# Side-chain variants of a minibinder against an Acinetobacter carrier protein

The target was a carrier domain-containing protein from Acinetobacter.

Target sequence: MSHTALTLDGLRQTIANQLGIDASEIQNDDNLFMLGLDSVSLMTLVGQWREQGISVEFQDLVEEPTLEDWQLRLKLSPV

Starting binder sequence: MSAYEAMLARMKKRLKENFGDNDAEGLRFYTDLKAEIEALLAKAEADGSVSKRKIQNIKFFISLLDEAINLLQ

Modelled complex:
């Protein structure tokens, strides 16, 4: 099981892998949906995070779809 | 391949991984999710404290849900 979603750099790499781009192409405040992260890829990510015990809802992710916001939500959820 | 075409190809791949050949289950899932996010949009629009940027992000995600539904139909 990957736990890369618990750090900013880990989340960046996970998203880069989903998109098939280099992690350096993703800035912390980039709108991830505008970079090409689609609803189906997000469903896959949410499922993986839930398997790791991270409780997050789609509504919490879609309003501010950035690495820095998601990192905070994902890190805070397992506490 | 264009960015849009690459996105569609990833969506198709993920849909197959998540639902296999069960397009009906996938369609039901995304239709239900779209209804949930549309309710979020309506609540956000009625709540004068939600920023225009956040409302635009919700609307864009709904358009991505429509793409997934379209691929399953």
């Amino acid at each position: 099981m990957s736990h890369t979603a618990l750090t900013l750099d880990g989340l960046r790499q996970t998203i880069a892998n989903q998109l098939g781009i280099d992690a350096s192409e993703i800035q912390n405040d980039d709108n991830l949906f505008m970079l090409g992260l689609d609803s189906v890829s997000l469903m896959t990510l949410v499922g993986q995070w839930r398997e790791q015990g991270i409780s997050v809802e789609f509504q919490d992710l879609v309003e501010e779809p950035t690495l820095e916001d998601w990192q905070l939500r994902l890190k805070l959820s397992p506490v | 391949m264009s960015a849009y075409e690459a996105m569609l190809a990833r969506m198709k791949k993920r849909l197959k991984e998540n639902f296999g050949d069960n397009d009906a289950e996938g369609l039901r899932f995304y239709t239900d999710l779209k209804a949930e996010i549309e309710a979020l949009l309506a609540k956000a629009e009625a709540d004068g404290s939600v920023s225009k940027r956040k409302i635009q992000n919700i609307k864009f995600f709904i358009s991505l849900l429509d793409e997934a539904i379209n691929l399953l139909q």

All structures and effects described here were predicted by computation, and none was tested experimentally.

## 1. M11→H + R14→E

In the starting binder, the first template, M11 of helix 1 lay against target D38, while R14 hydrogen-bonded to target Q18 and touched V40. The pair of mutations was predicted to be neutral, and the template was kept. H11 only grazed target D38, and E14 retained V40 but sat near the like charge of D38. Neither original side chain appeared indispensable.

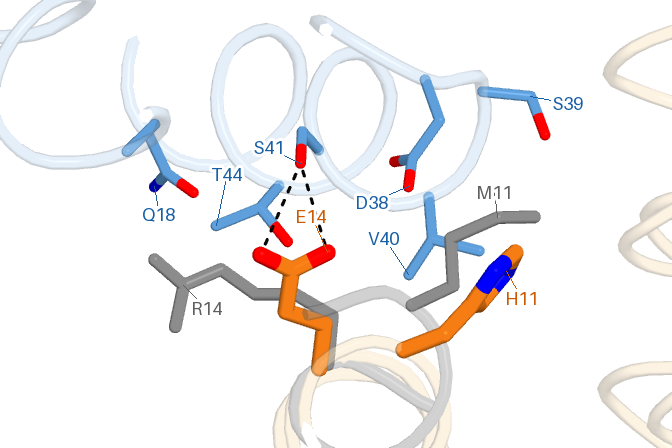
M11→H + R14→E near target Q18, D38 and V40, with old side chains in gray, new ones in orange and target residues in blue. Each close-up shows one of several predicted models, with close polar atoms joined by dashes; the text goes by what most predictions agree on, which may be fewer bonds.

## 2. L33→A + F61→Y

Binder L33, in helix 2, touched target F58, and F61, in helix 3, nestled among target F33, S39, L42 and V62. Predicted affinity hardly changed. A33 met target M43 instead, while Y61 kept the ring's contacts and added F58, so one mutation may have compensated for the other.

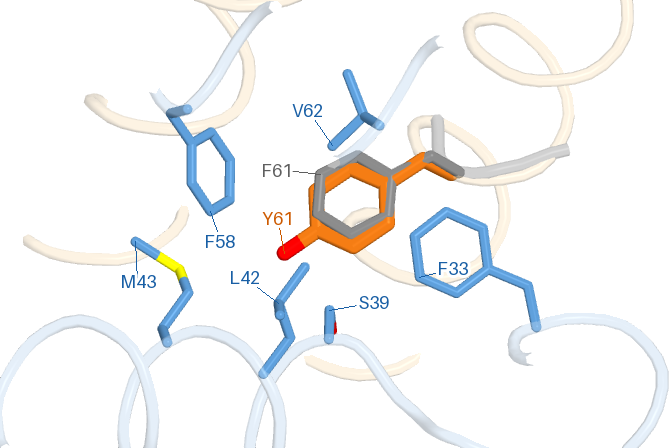
F61→Y among target F33, S39, L42, F58 and V62.

## 3. N18→D

N18, in binder helix 1, rested on target M43. Its replacement was computed to be neutral. Aspartate, similar in shape, preserved the contact at no evident cost from its charge.

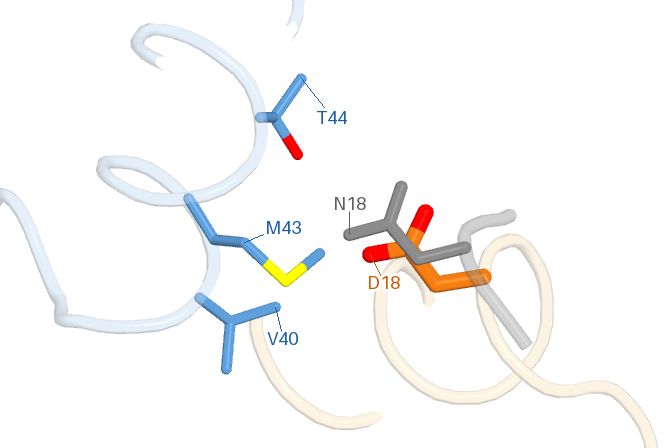
N18→D beside target V40, M43 and T44.

## 4. F29→Y

F29, in binder helix 2, also leaned on target M43. This candidate showed neither a predicted gain nor a loss. Y29 met the same methionine, suggesting that the hydroxyl added little to the ring.

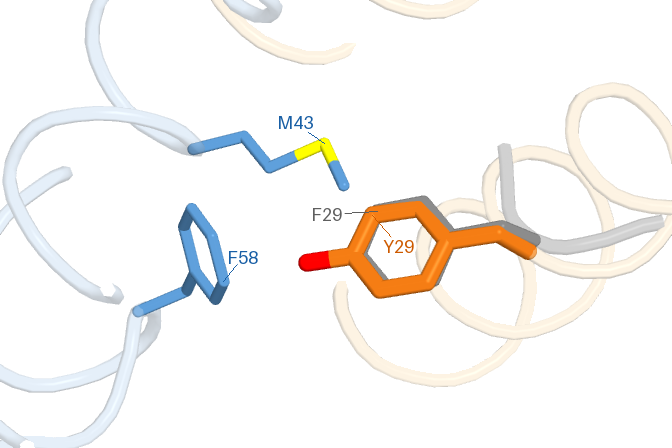
F29→Y with target M43 and F58.

## 5. L64→Y + L65→I

In binder helix 3, L64 touched target F33 and made a backbone hydrogen bond to target S39, which binder L65 also contacted. Together the mutations were predicted to be neutral. Y64 kept target F33 and hydrogen-bonded to the L37 backbone, but I65 had no lasting contact, and helix 1 exchanged some partners. Gains and losses may have cancelled.

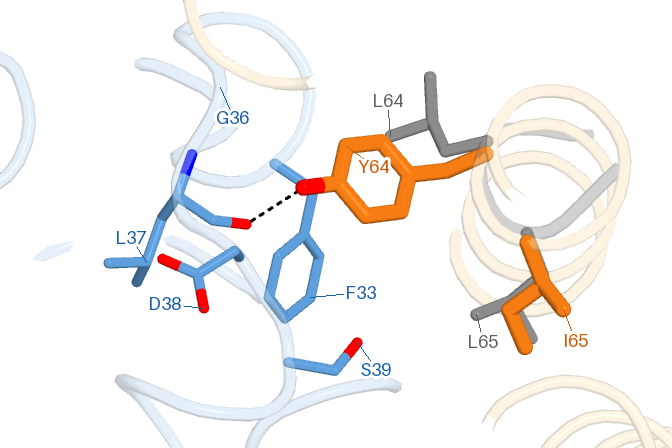
L64→Y + L65→I near target F33, L37 and S39, with the old binder superposed on the new pose.

## 6. M11→K

Binder M11 bordered the acidic target residue D38. With lysine there, predicted affinity stayed about level. K11 formed a salt bridge to D38, while binder R10 lost its hydrogen bond to the target G36 backbone. Surface ion pairs often barely repay the cost of shedding water, which may have applied here.

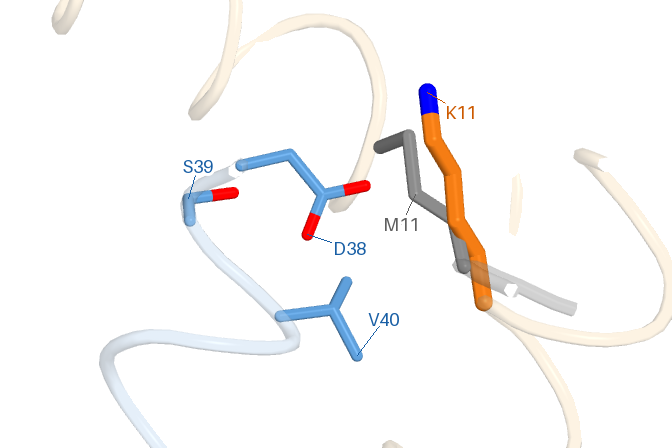
M11→K beside target D38, S39 and V40.

## 7. R53→K

R53, in binder helix 3, formed a salt bridge with target E64. The mutation was computed to have little effect. K53 made no persistent target contact, implying that the bridge contributed little.

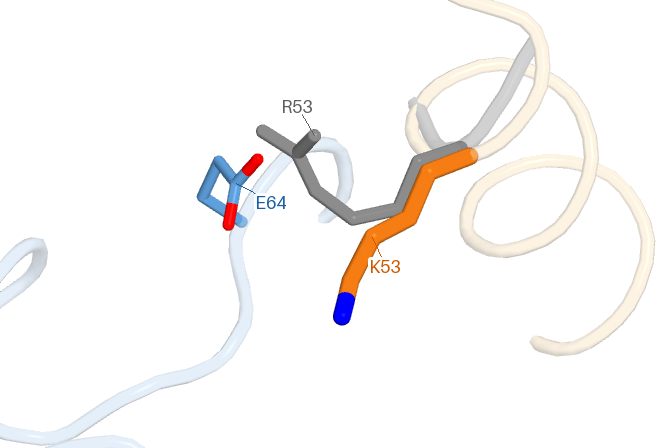
R53→K and target E64.

## 8. L15→W

L15, in binder helix 1, sat against target V40. Enlarging it was predicted neither to improve nor to impair binding. W15 still touched only V40, and binder R10 lost its bond to target G36. The extra bulk apparently found no useful surface.

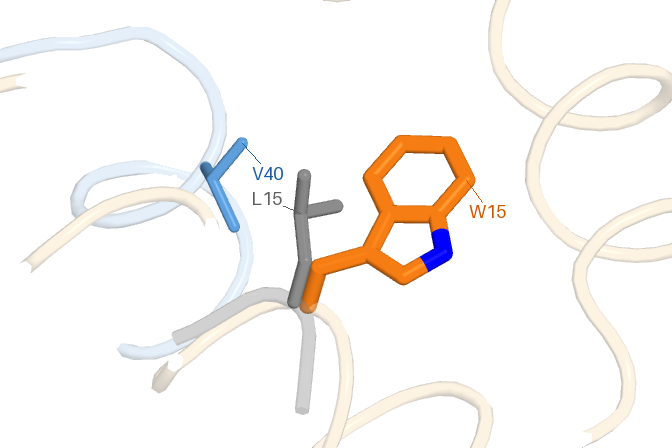
L15→W next to target V40.

## 9. N18→D + L65→I

Binder N18 and L65 contacted target M43 and S39, respectively. The combination was predicted to be neutral, leaving the starting design as the template. D18 only brushed target V40 and T44, and I65 scarcely reached S39, so both original contacts seemed expendable in this setting.

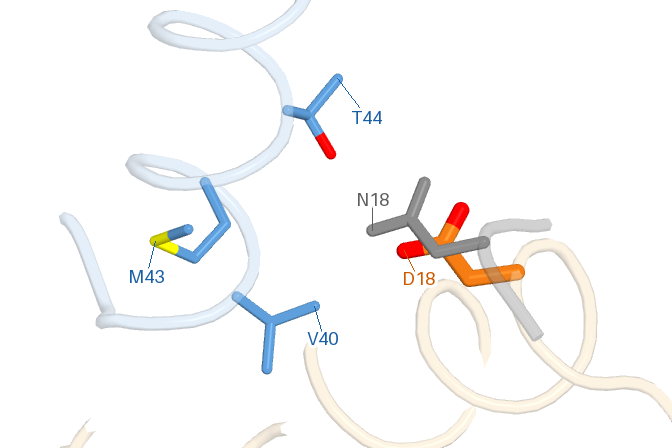
N18→D near target V40, M43 and T44.

## 10. N57→R

N57, in binder helix 3, hydrogen-bonded to target N31 and the E63 backbone, and lay against E63 and P65. Arginine was predicted to impair binding and was not retained. R57 kept target P65 and gained a salt bridge to E64, but both hydrogen bonds disappeared. The short amide probably fitted these target loops in a way that a long, charged side chain could not.

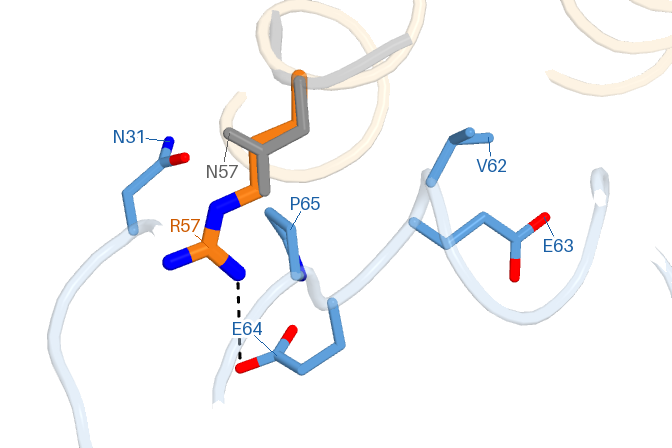
N57→R among target N31, E63, E64 and P65.

## 11. L64→Y

Binder L64, which touched target F33 and bonded through the backbone to S39, was now mutated alone. The result was a predicted gain, and this candidate became the template. Y64 stayed on target F33 and hydrogen-bonded to the L37 backbone. Helix 1 contacts also shifted, with binder M7 reaching target M34 and binder R10 bonding to the backbone of target L35 instead of G36.

Tyrosine plausibly suited a site offering both an aromatic neighbor and an accessible loop backbone. The comparison with candidate 5 suggested that L65→I had offset this benefit.

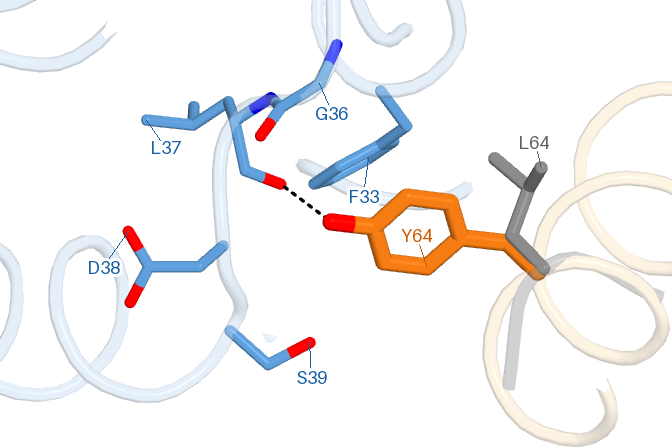
L64→Y near target F33, L37 and S39, with the old binder overlaid on the new pose.

## 12. R14→V

In the new template, binder R14 lay against target Q18 and D38, hydrogen-bonding to the backbone of the first and forming a salt bridge with the second. Predicted affinity was lower with valine, and the template stood. V14 touched only D38. The short, branched side chain apparently surrendered the polar interactions without reaching a nonpolar partner in return.

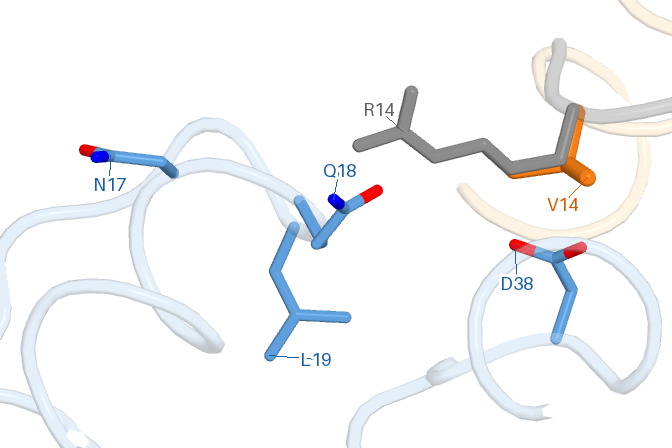
R14→V beside target Q18, L19 and D38.

## 13. R10→P + L33→I

Binder R10 touched target L19 and bonded to the L35 backbone, while binder L33 contacted target M43 and F58. The pair was computed to be unfavorable and was dropped. P10 made no stable target contact, and I33 kept only F58. Proline lacks a backbone NH and may have disturbed helix 1, although the two mutations' effects could not be separated.

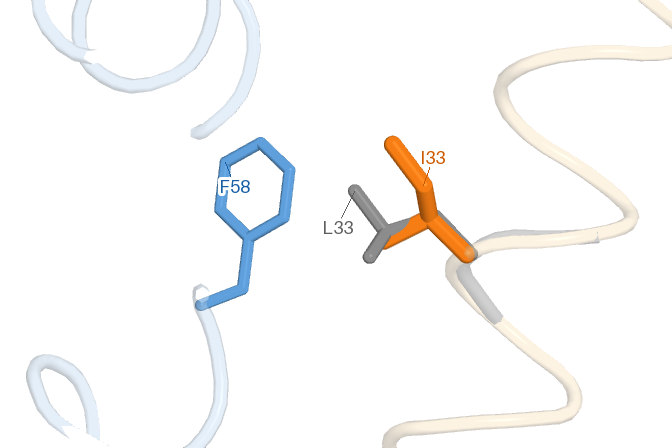
L33→I beside target F58, with the old binder superposed on the new pose.

## 14. L33→F

Binder L33, against target M43 and F58, was next given an aromatic ring. A large predicted loss followed, and leucine stayed. The ring kept both partners and added target S39, but binder F61 lost target F58, and binder N18 lost a hydrogen bond to target D38. Since alanine had been tolerated alongside F61→Y, crowding was a likely cause.

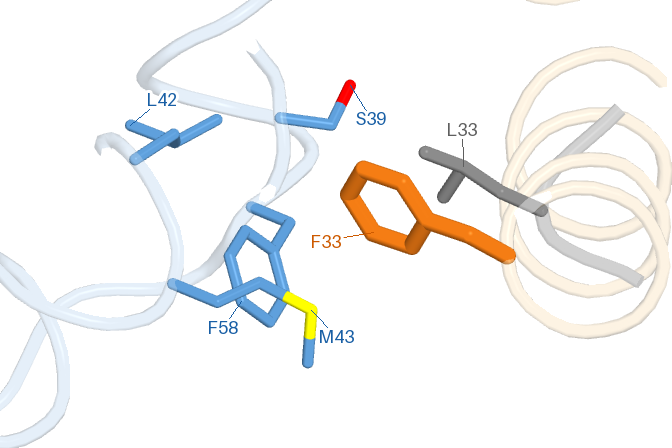
L33→F among target S39, L42, M43 and F58.

## 15. R14→L + E67→D

Binder R14 engaged target Q18 and D38, whereas E67, in helix 3, had no regular target partner. These mutations were predicted to improve binding, and both entered the template. L14 settled against target V40 and S41, and binder M11 gained target D38 and V40, although binder R10 and N18 lost hydrogen bonds. D67 remained unengaged.

Leucine, longer than valine, may have replaced arginine's polar interactions with nonpolar packing around V40. That made position 14 the likelier contributor, but neither mutation was examined alone.

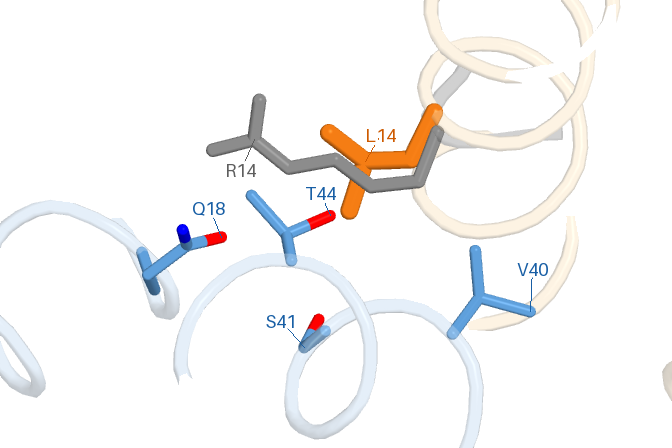
R14→L near target Q18, V40 and S41, with the old binder laid over the new pose.

## 16. Y30→F

Y30, in binder helix 2, lay against target S39, V40 and M43. Removing its hydroxyl was predicted to be beneficial, and the mutation joined the template. F30 kept the same partners, while binder N18 lost a hydrogen bond to target T44. The contacts did not explain the gain, though a hydroxyl may have been costly to bury beside valine and methionine.

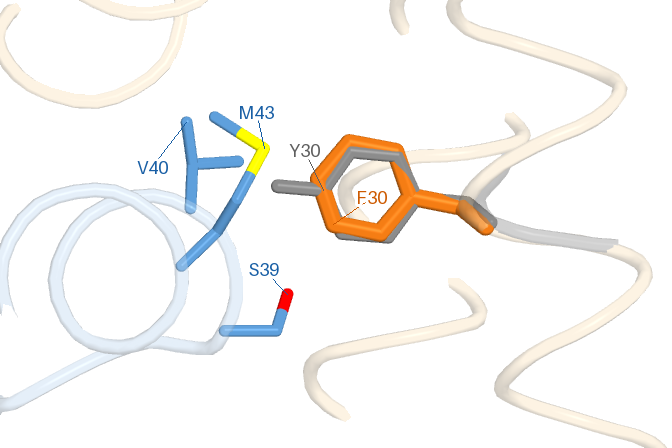
Y30→F against target S39, V40 and M43.

## 17. L40→A

L40, in binder helix 2, rested on target Q59. Truncation left predicted affinity about the same. A40 scarcely reached Q59, but contacts appeared elsewhere, including binder I37 with target F58, and may have made up the difference.

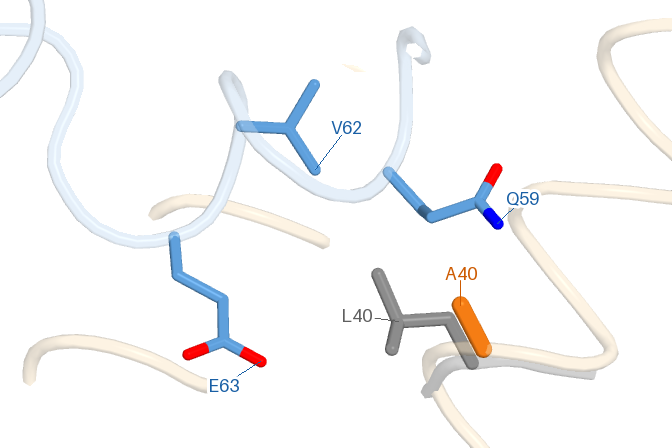
L40→A near target Q59, V62 and E63.

## 18. I37→V

Binder I37, one turn from L40, also touched target Q59. Shortening it was computed to be neutral. V37 lost that contact, again suggesting that packing against Q59 mattered little.

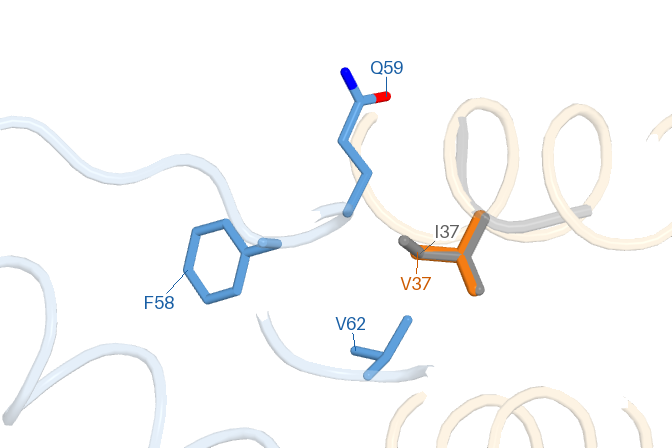
I37→V near target F58, Q59 and V62.

## 19. A68→D

A68, in binder helix 3, only skimmed target S39 and V40. Aspartate was predicted to be deleterious and was not kept. D68 hydrogen-bonded to S39 and pressed against V40. Stripping water from a carboxylate beside valine probably cost more than the new bond returned.

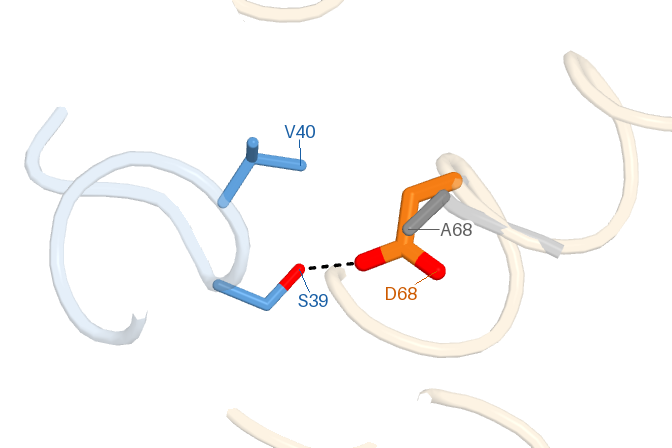
A68→D beside target S39 and V40.

## The best design and the target's preferences

Candidate 16 was the best overall. It carried R14→L + Y30→F + L64→Y + E67→D, had a confidently modelled interface, and showed a large predicted gain over the start.

Final binder sequence: MSAYEAMLARMKKLLKENFGDNDAEGLRFFTDLKAEIEALLAKAEADGSVSKRKIQNIKFFISYLDDAINLLQ

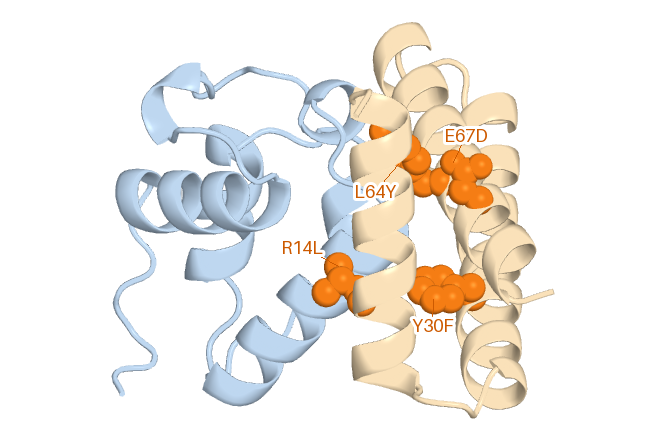
The final complex, with the target in pale blue, the binder in pale orange and side chains that differ from the start as orange spheres.

The predictions favored a largely nonpolar cover for target V40 and M43, supplied by binder M11, L14, L15, F19, F29 and F30, with a modestly sized L33 against target F58. Around target F33 they favored the binder's aromatic F60, F61 and Y64. The tyrosine also offered a hydrogen bond to the target backbone, at F33 in the final model. The loops bearing target N31 and E63 were better served by an amide than by arginine at binder position 57. Binder F19 and F60 were never varied, so their roles rested on modelled contacts alone.

On the binder, the predictions argued against phenylalanine at 33 most strongly, and also against valine at 14, aspartate at 68, and proline at 10 combined with isoleucine at 33. Salt bridges from positions 11 and 53 made little difference, as did packing on target Q59. Overall, they favored well-sized nonpolar side chains and well-placed neutral hydrogen-bonding groups over added charge.